# Designing a minibinder against a Sandaracinus STAS/SEC14 domain protein

The target was a STAS/SEC14 domain-containing protein from Sandaracinus amylolyticus, possibly a single domain of it. Its site was a largely hydrophobic surface of helices and strands, bordered by arginines, a glycine-rich loop and a proline-rich loop.

Target sequence: MPMESTVYGQDEHLLYARIGPVVVAQVLPDHTDASFEIYLSALERELGARREDERVAVLFYVPGGGTWDAGRRKRVNDVLARYVVKRRRTTSVWVLCTPSAATRGVATALFWVVPPPYEYRIRADLGAGLEDVREKHPDFSPSAFSSELARITRRR

Starting binder, 64 residues: MKKKKKEKLRILIEILDIIKKIFPDDDDMDFVLFLFDQTILFLEIAEEEEDDDDDDDDRRRRRR

Predicted complex (target, then binder):
């Protein structure tokens, strides 16, 4: 049974989609300038379209690498700042999924000093993140999500 | 509390120095710097909800 989904942006290096109660962003290492523009547009569109009364889990999958230069960071952070109230209000859990132990360690330290304004988790892989979503969304099916994600991406 | 914000900022700056040592020339450092920038935003949000903006502790004695 496929979950309902909306793809806000996609290329071979990036996916930004809503699948059931989950916003998933996958940002792969060798994303291009075109990939980044798609990501930025998708971010704005999803946050703009998200209703103020929704409960949304966010899965942010960053396997490592890729160019997050200062200009790109500023542009993304400016969008995120404009929507911080809506993000706080609507985010049931925000999950960073990355295999980089160094990145997870630093994220843990940063968020210990100043936690995000919503519940968060830091995980090594997407599967663990899906379990965090189920904790907040009891009707959520990780297998149905994974099936819909595979359909959208046609990954082999 | 402004002193609490200044202390958190000092700790974040120390973490930034550690980030630069762990990831001196790695593209992964850039993503971690993104997370750092988000943490600064969260700090600003937390201070707005408590009492005063961080930028006006001395100025609140003189009003900014």
């Amino acid at each position: 049974m496929p979950m309902e989904s909306t793809v806000y942006g996609q290329d071979e290096h990036l996916l930004y989609a809503r699948i059931g109660p989950v916003v998933v962003a996958q940002v792969l290492p060798d994303h291009t300038d075109a990939s980044f523009e798609i990501y930025l547009s998708a971010l704005e569109r999803e946050l703009g379209a998200r209703r103020e009364d929704e409960r949304v889990a966010v899965l942010f999958y960053v396997p490592g690498g890729g160019t997050w230069d200062a200009g790109r960071r500023k542009r993304v952070n400016d969008v995120l700042a404009r929507y911080v109230v809506k993000r706080r209000r609507t985010t049931s859990v925000w999950v960073l999924c990355t295999p980089s132990a160094a990145t997870r360690g630093v994220a843990t330290a940063l968020f210990w000093v100043v936690p995000p304004p919503y519940e968060y988790r830091i995980r090594a892989d997407l599967g663990a993140g899906l379990e965090d979503v189920r904790e907040k969304h009891p009707d959520f099916s990780p297998s149905a999500f994974s099936s819909e994600l595979a359909r959208i991406t046609r990954r082999r | 509390m402004k002193k609490k914000k200044k202390e958190k900022l000092r700790i974040l700056i120390e973490i930034l120095d550690i980030i630069k040592k762990i990831f001196p020339d790695d593209d992964d450092m850039d993503f971690v710097l993104f997370l750092f920038d988000q943490t600064i935003l969260f700090l600003e949000i937390a201070e707005e909800e408590e009492d005063d903006d961080d930028d006006d502790d001395d100025r609140r004695r003189r009003r900014r």

The binder's first helix lay against the target between Val106 and Val114, while its second reached from target Gly65 past Arg73 to Arg88. All structures and effects here came from structure prediction, and binding was never measured. Each trial made its substitutions in the current lead, initially the starting binder.

## Trial 1

Together, p.Phe23Met, p.Gln38Met, p.Thr39Ser and p.Asp54Glu left predicted binding about the same, so the starting binder stayed. Binder Gln38 had hydrogen-bonded to target Asn77 and Arg87, whereas methionine lay against Trp94, perhaps trading polar contact for comparable hydrophobic contact. The smaller Ser39 only grazed target Leu110 and Val114.

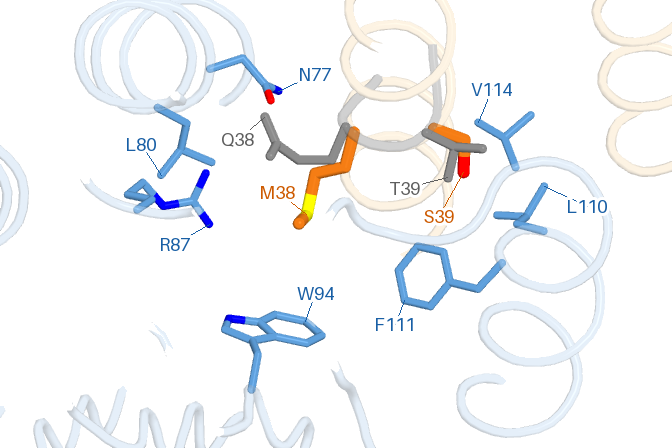
Substitutions p.Gln38Met and p.Thr39Ser (old side chains gray, new orange) are shown with target Asn77, Arg87, Trp94 and Leu110 (blue). Only one of the repeated predictions is pictured each time, with dashes for its possible hydrogen bonds; the text goes by what most predictions agree on, which may be fewer bonds.

## Trial 2

The design with p.Lys5Gly, p.Phe23Met, p.Asp37Glu and p.Leu41Gln was a better predicted binder and became the current lead. Binder Glu37, a methylene longer than aspartate, kept the salt bridge to target Arg73 and also hydrogen-bonded to Asn77. Binder Gln41 exchanged leucine's contact with target Ala81 for a bond to the Asn77 backbone. These bonds plausibly helped, although no substitution was tested alone.

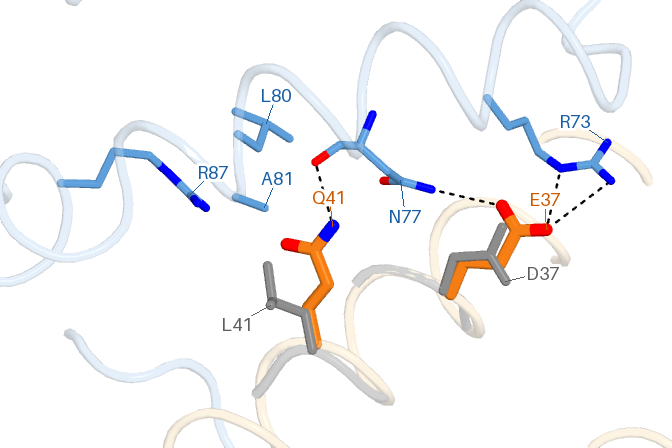
Substitutions p.Leu41Gln and p.Asp37Glu appear with target Arg73, Asn77 and Ala81.

## Trial 3

The predicted effect of p.Ile11Gln, p.Asp28Met, p.Gln38Met and p.Phe42Gln was neutral, and none was kept. Binder Met28 replaced hydrogen bonds to target Gly65 and Ser100 with packing that extended to Gly64 and Thr103. Binder Gln42 lost the ring's contact with target Phe111 but still reached Pro117. Gains and losses may have cancelled.

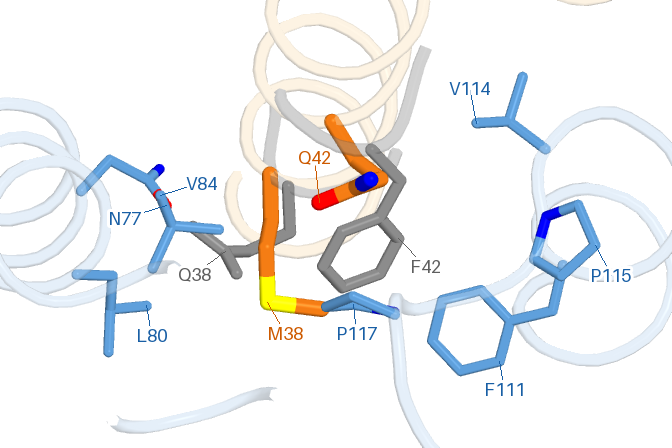
Target Leu80, Phe111 and Pro117 are drawn around p.Phe42Gln and p.Gln38Met.

## Trial 4

With p.Asp28Met, p.Val32Ala, p.Thr39Ser and p.Ala46Tyr, predicted binding was stronger, and all four entered the current lead. Binder Ala46 had made no lasting contact. Tyrosine reached target Val114, Pro115 and Pro117 and hydrogen-bonded to the backbone of Pro115 and Pro116. Proline-rich loops suit tyrosine, offering rings to stack on and carbonyls for its hydroxyl.

At the other end of the second helix, Met28 spread over target Val62, Gly64, Gly65, Ser100 and Thr103, while binder positions 32 and 39 became smaller and touched less. Added packing at both ends may explain the gain, but the credit could not be divided.

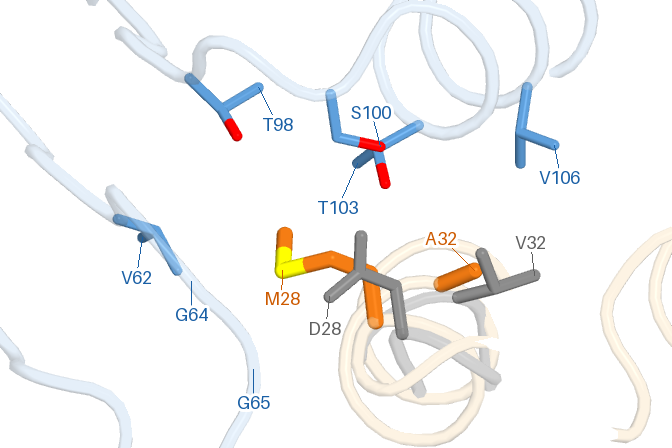
Substitutions p.Asp28Met and p.Val32Ala appear with target Val62, Gly65, Thr103 and Val106.

## Trial 5

Combining p.Lys8Tyr, p.Phe31Tyr, p.Tyr46Trp and p.Glu49Arg gave a far poorer predicted binder, which was dropped. No reliable complex emerged, leaving only the old contacts as clues. Binder Phe31 had sat among target Phe60, Val62, Trp68 and Leu96, where burying a hydroxyl could be costly. Binder Glu49 had paired with target Arg88, which an arginine might repel.

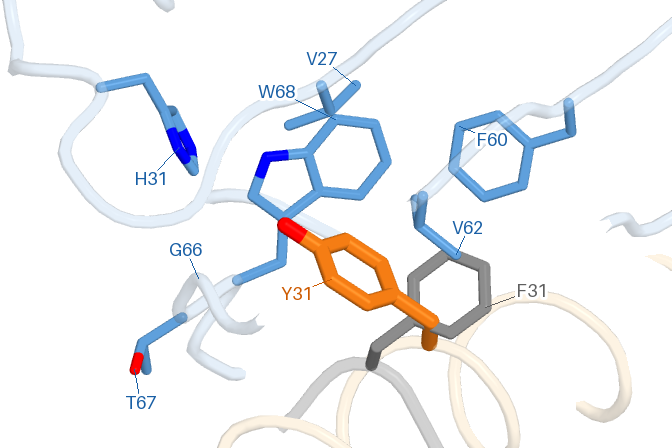
Target Phe60, Val62 and Trp68 are drawn with p.Phe31Tyr.

## Trial 6

Substitutions p.Leu12Ile, p.Ile15Arg, p.Glu37Lys and p.Phe42Leu were expected to hurt greatly and were discarded. The binder could not be placed with confidence. Charge was a plausible cause: arginine replaced an isoleucine that had covered nonpolar target Ala109 and Leu110, and lysine replaced an acidic partner of target Arg73.

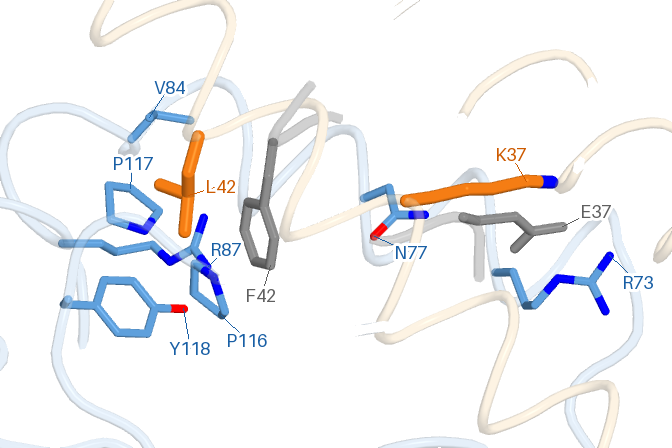
Substitutions p.Phe42Leu and p.Glu37Lys appear with target Arg73, Asn77, Pro116 and Pro117.

## Trial 7

After p.Asp30Asn, p.Leu33Glu, p.Glu37Arg and p.Ile45Leu, predicted binding was much weaker, so the current lead stood. Binder positions 30 and 37 both lost their salt bridges to target Arg73, and the new arginine only brushed target Asn77. Binder Glu33 formed a replacement bridge, apparently too little to offset a charge reversal one helical turn away.

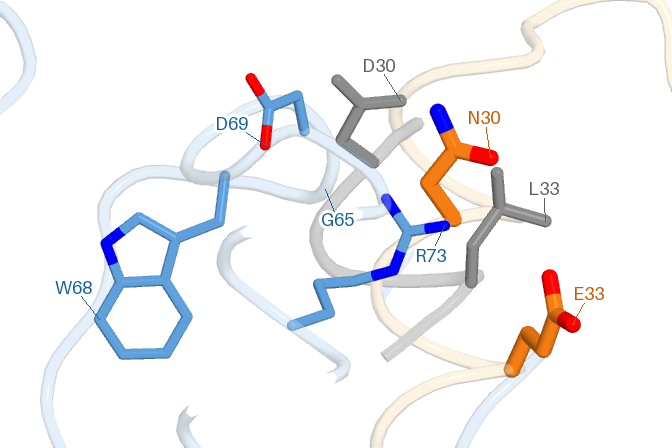
Target Trp68 and Arg73 are shown beside p.Asp30Asn and p.Leu33Glu.

## Trial 8

For p.Lys8Arg, p.Leu35Ile, p.Tyr46Met and p.Glu49Gln, the predicted effect was strongly negative, and the set was rejected. The binding geometry was uncertain. Glutamine could not preserve the salt bridge to target Arg88, nor methionine the hydroxyl's bonding to the proline-rich loop. Beta-branched isoleucine may also have fitted poorly where binder Leu35 had met target Ala107.

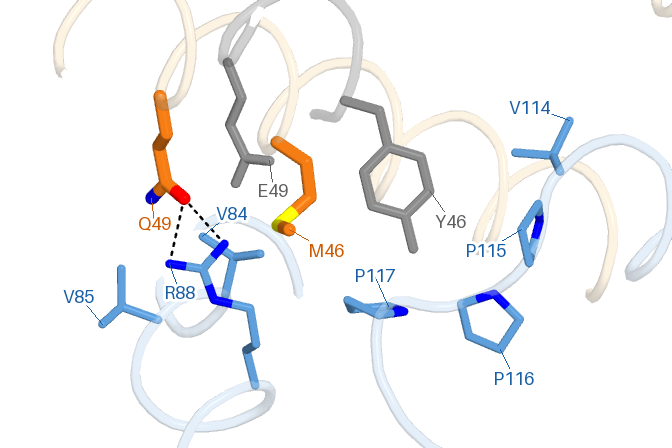
Substitutions p.Tyr46Met and p.Glu49Gln appear with target Arg88, Pro115 and Pro116.

## Trial 9

The variant carrying p.Ile15Gln, p.Met28Phe, p.Glu37Met and p.Leu43Phe was a much poorer predicted binder and was set aside. It had no dependable placement on the target. Possible causes included a polar group facing target Leu110, a rigid ring against the glycine-rich loop and the loss of an acid beside target Arg73.

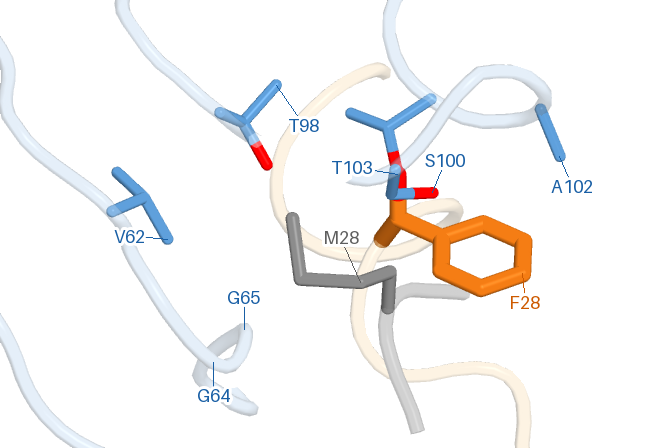
Target Val62, Gly64, Gly65 and Thr103 are drawn around p.Met28Phe.

## Trial 10

Substitutions p.Ile11Gln, p.Glu37Asp, p.Gln38Met and p.Gln41Thr were expected neither to help nor to hurt, and were not adopted. Binder positions 37, 38 and 41 all lost their hydrogen bonds to target Asn77, but aspartate still paired with target Arg73 and methionine reached Trp94. Those bonds therefore looked replaceable, at least when packing increased.

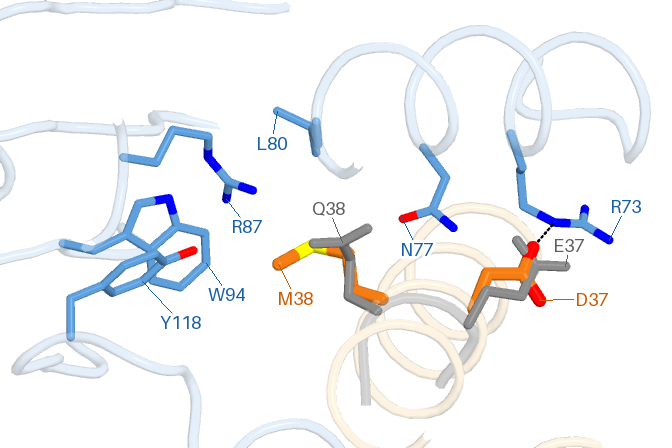
Substitutions p.Gln38Met and p.Glu37Asp appear with target Arg73, Asn77 and Trp94.

## Trial 11

With p.Met29Tyr, p.Asp30Leu, p.Glu37Asp and p.Gln38Met, predicted binding was essentially unchanged, as was the current lead. Binder position 29 stayed off the interface. Binder Leu30 gave up the salt bridge to target Arg73 and scarcely met Trp68, suggesting that the acid at position 37 could serve that arginine alone.

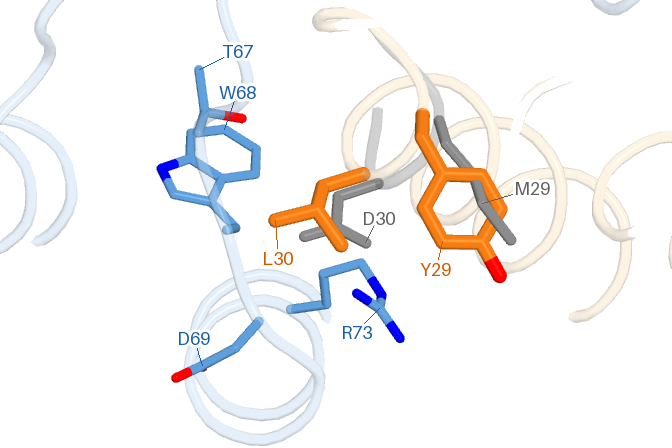
Target Thr67, Trp68 and Arg73 are shown with p.Asp30Leu and p.Met29Tyr.

## Trial 12

Introducing p.Glu37Asp, p.Gln38Met, p.Phe42Gln and p.Tyr46Asn produced a comparable predicted binder, which was not carried forward. Binder Asn46 lost tyrosine's hold on the proline-rich loop, although Gln42 lay against target Val114 and Pro117. The contacts did not readily explain this tolerance, but tyrosine was evidently dispensable in this combination.

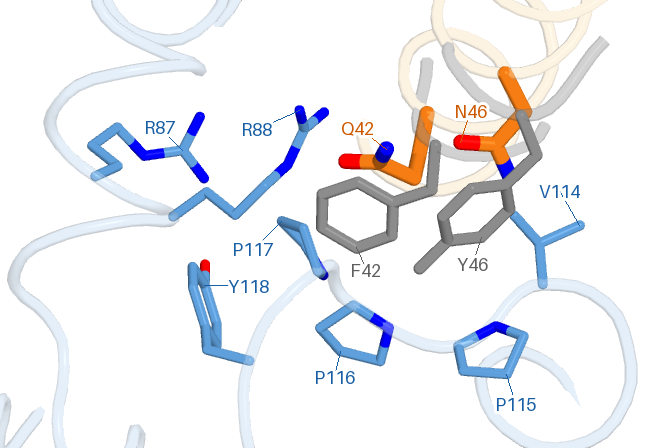
Substitutions p.Phe42Gln and p.Tyr46Asn appear with target Val114, Pro115 and Pro117.

## Trial 13

The predicted effect of p.Leu12Val, p.Ile15Trp, p.Ile19Leu and p.Leu43Pro was sharply negative, and none was retained. Binder positions 12 and 15 lost target Leu110, position 19 left target Val106, and positions 8 and 11 left target Val113. Bulky tryptophan may have displaced the first helix, while proline, lacking a backbone amide hydrogen, could have distorted the second.

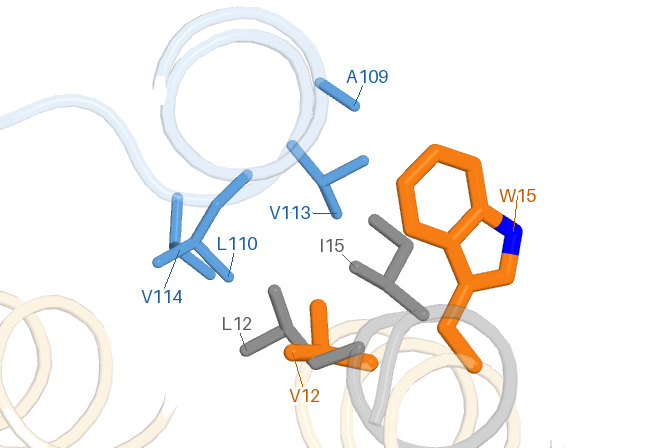
Target Ala109, Leu110, Val113 and Val114 are drawn with p.Leu12Val and p.Ile15Trp.

## Trial 14

Together, p.Asp27His, p.Ala32Met, p.Phe34Gln and p.Leu35Asn made predicted binding far weaker and were dropped. The modelled complex was too uncertain to interpret. Binder Phe34 had nestled among target Trp68, Val76 and Leu80, and its neighbour Leu35 had touched target Ala107, so polar amides probably stripped hydrophobic contact from the centre of the interface.

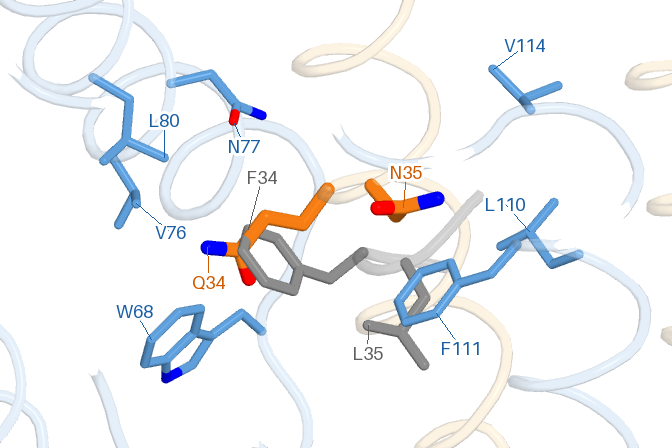
Substitutions p.Phe34Gln and p.Leu35Asn appear with target Trp68, Val76, Leu80 and Leu110.

## Trial 15

Substitutions p.Asp30Ser, p.Glu37Asp, p.Gln38Arg and p.Tyr46Phe were expected to hurt, so the current lead remained. Binder Arg38 still bonded to target Asn77 but brought positive charge close to Arg87. Binder Phe46 kept contact with target Pro117 while losing the backbone hydrogen bonds. Since those bonds had been expendable in trial 12, repulsion seemed the likelier cause.

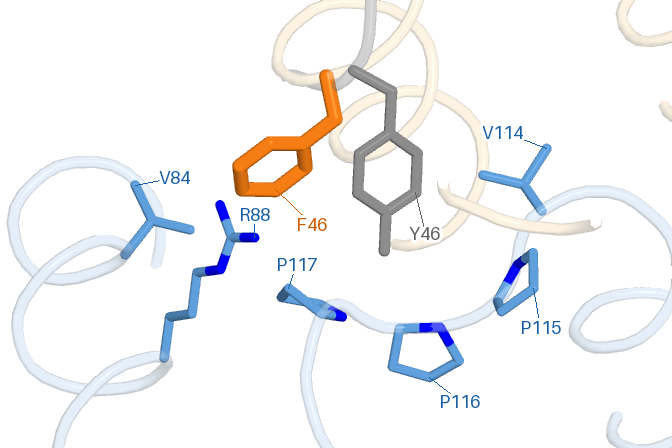
Target Val114, Pro115, Pro116 and Pro117 are shown around p.Tyr46Phe.

## Trial 16

For p.Asp27Gly, p.Met28His, p.Phe42Gln and p.Glu50Asp, the predicted effect was negligible, and the set was not kept. Binder His28 touched only target Gly64, far less than methionine had covered. Binder Gly27 swapped aspartate's bond to target Gly65 for a backbone bond with Gly66, perhaps compensating. Binder position 50 remained out of contact.

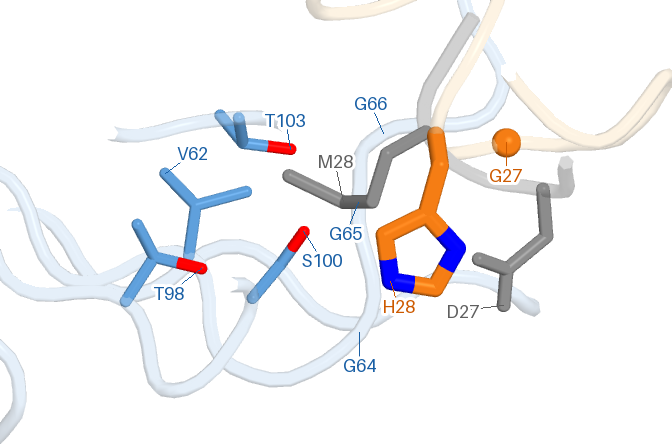
Substitutions p.Met28His and p.Asp27Gly appear with target Gly64, Gly65 and Gly66.

## Trial 17

The design with p.Asp26Ser, p.Leu35Ala, p.Tyr46Phe and p.Glu49Gln was a far poorer predicted binder and was rejected. Binder Gln49 lost the salt bridge to target Arg88, and phenylalanine left the proline-rich loop for target Val84 and Arg88. Binder Ala35 met target Phe111 instead of Ala107. First-helix contacts also disappeared, suggesting that the whole binder had shifted.

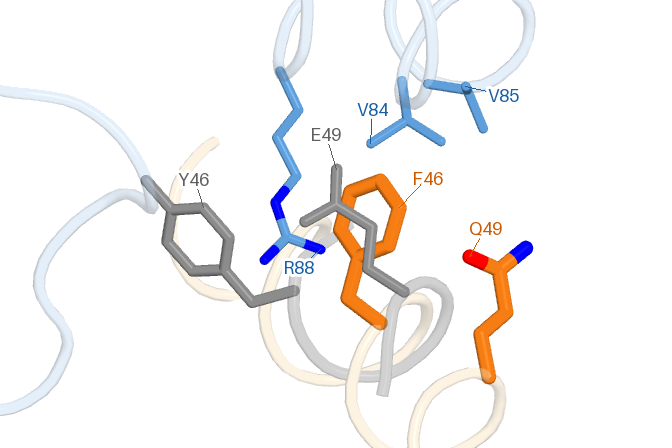
Substitutions p.Tyr46Phe and p.Glu49Gln appear with target Val84, Val85 and Arg88, with the old binder overlaid on the new pose.

## The resulting design

The best design came from trial 4, which added its substitutions to those of trial 2. It was a far better predicted binder than the start, with a confidently modelled interface.

Final sequence: MKKKGKEKLRILIEILDIIKKIMPDDDMMDFALFLFEQSIQFLEIYEEEEDDDDDDDDRRRRRR

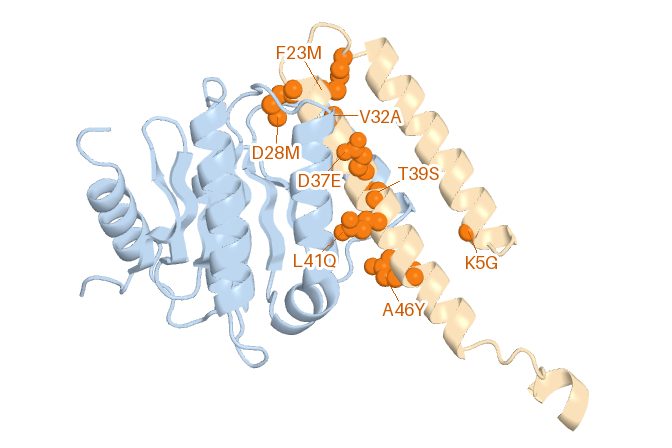
The whole final complex shows the target in pale blue, the binder in pale orange and side chains that differ from the start as orange spheres.

## What this target wants

Substitutions always came in groups, so these preferences are inferences. The predictions favored a hydrophobic centre, with binder Phe31 and Phe34 around target Trp68 and binder Leu35 on target Ala107. They also favored aliphatic side chains at binder positions 12, 15 and 19 along the target helix bearing Leu110.

At the edges, they favored an acid at binder position 37 for target Arg73, and glutamate at 49 for target Arg88. Binder Met28 and Tyr46 suited the glycine-rich and proline-rich loops respectively, though each was replaceable in one combination. Leucine at binder position 30, methionine at 38 and glutamine at 11 or 42 were tolerated.

The predictions disfavored sets that put positive charge near the target's arginines, polar groups in the hydrophobic centre, bulky or polar residues at binder position 15, or proline within the second helix.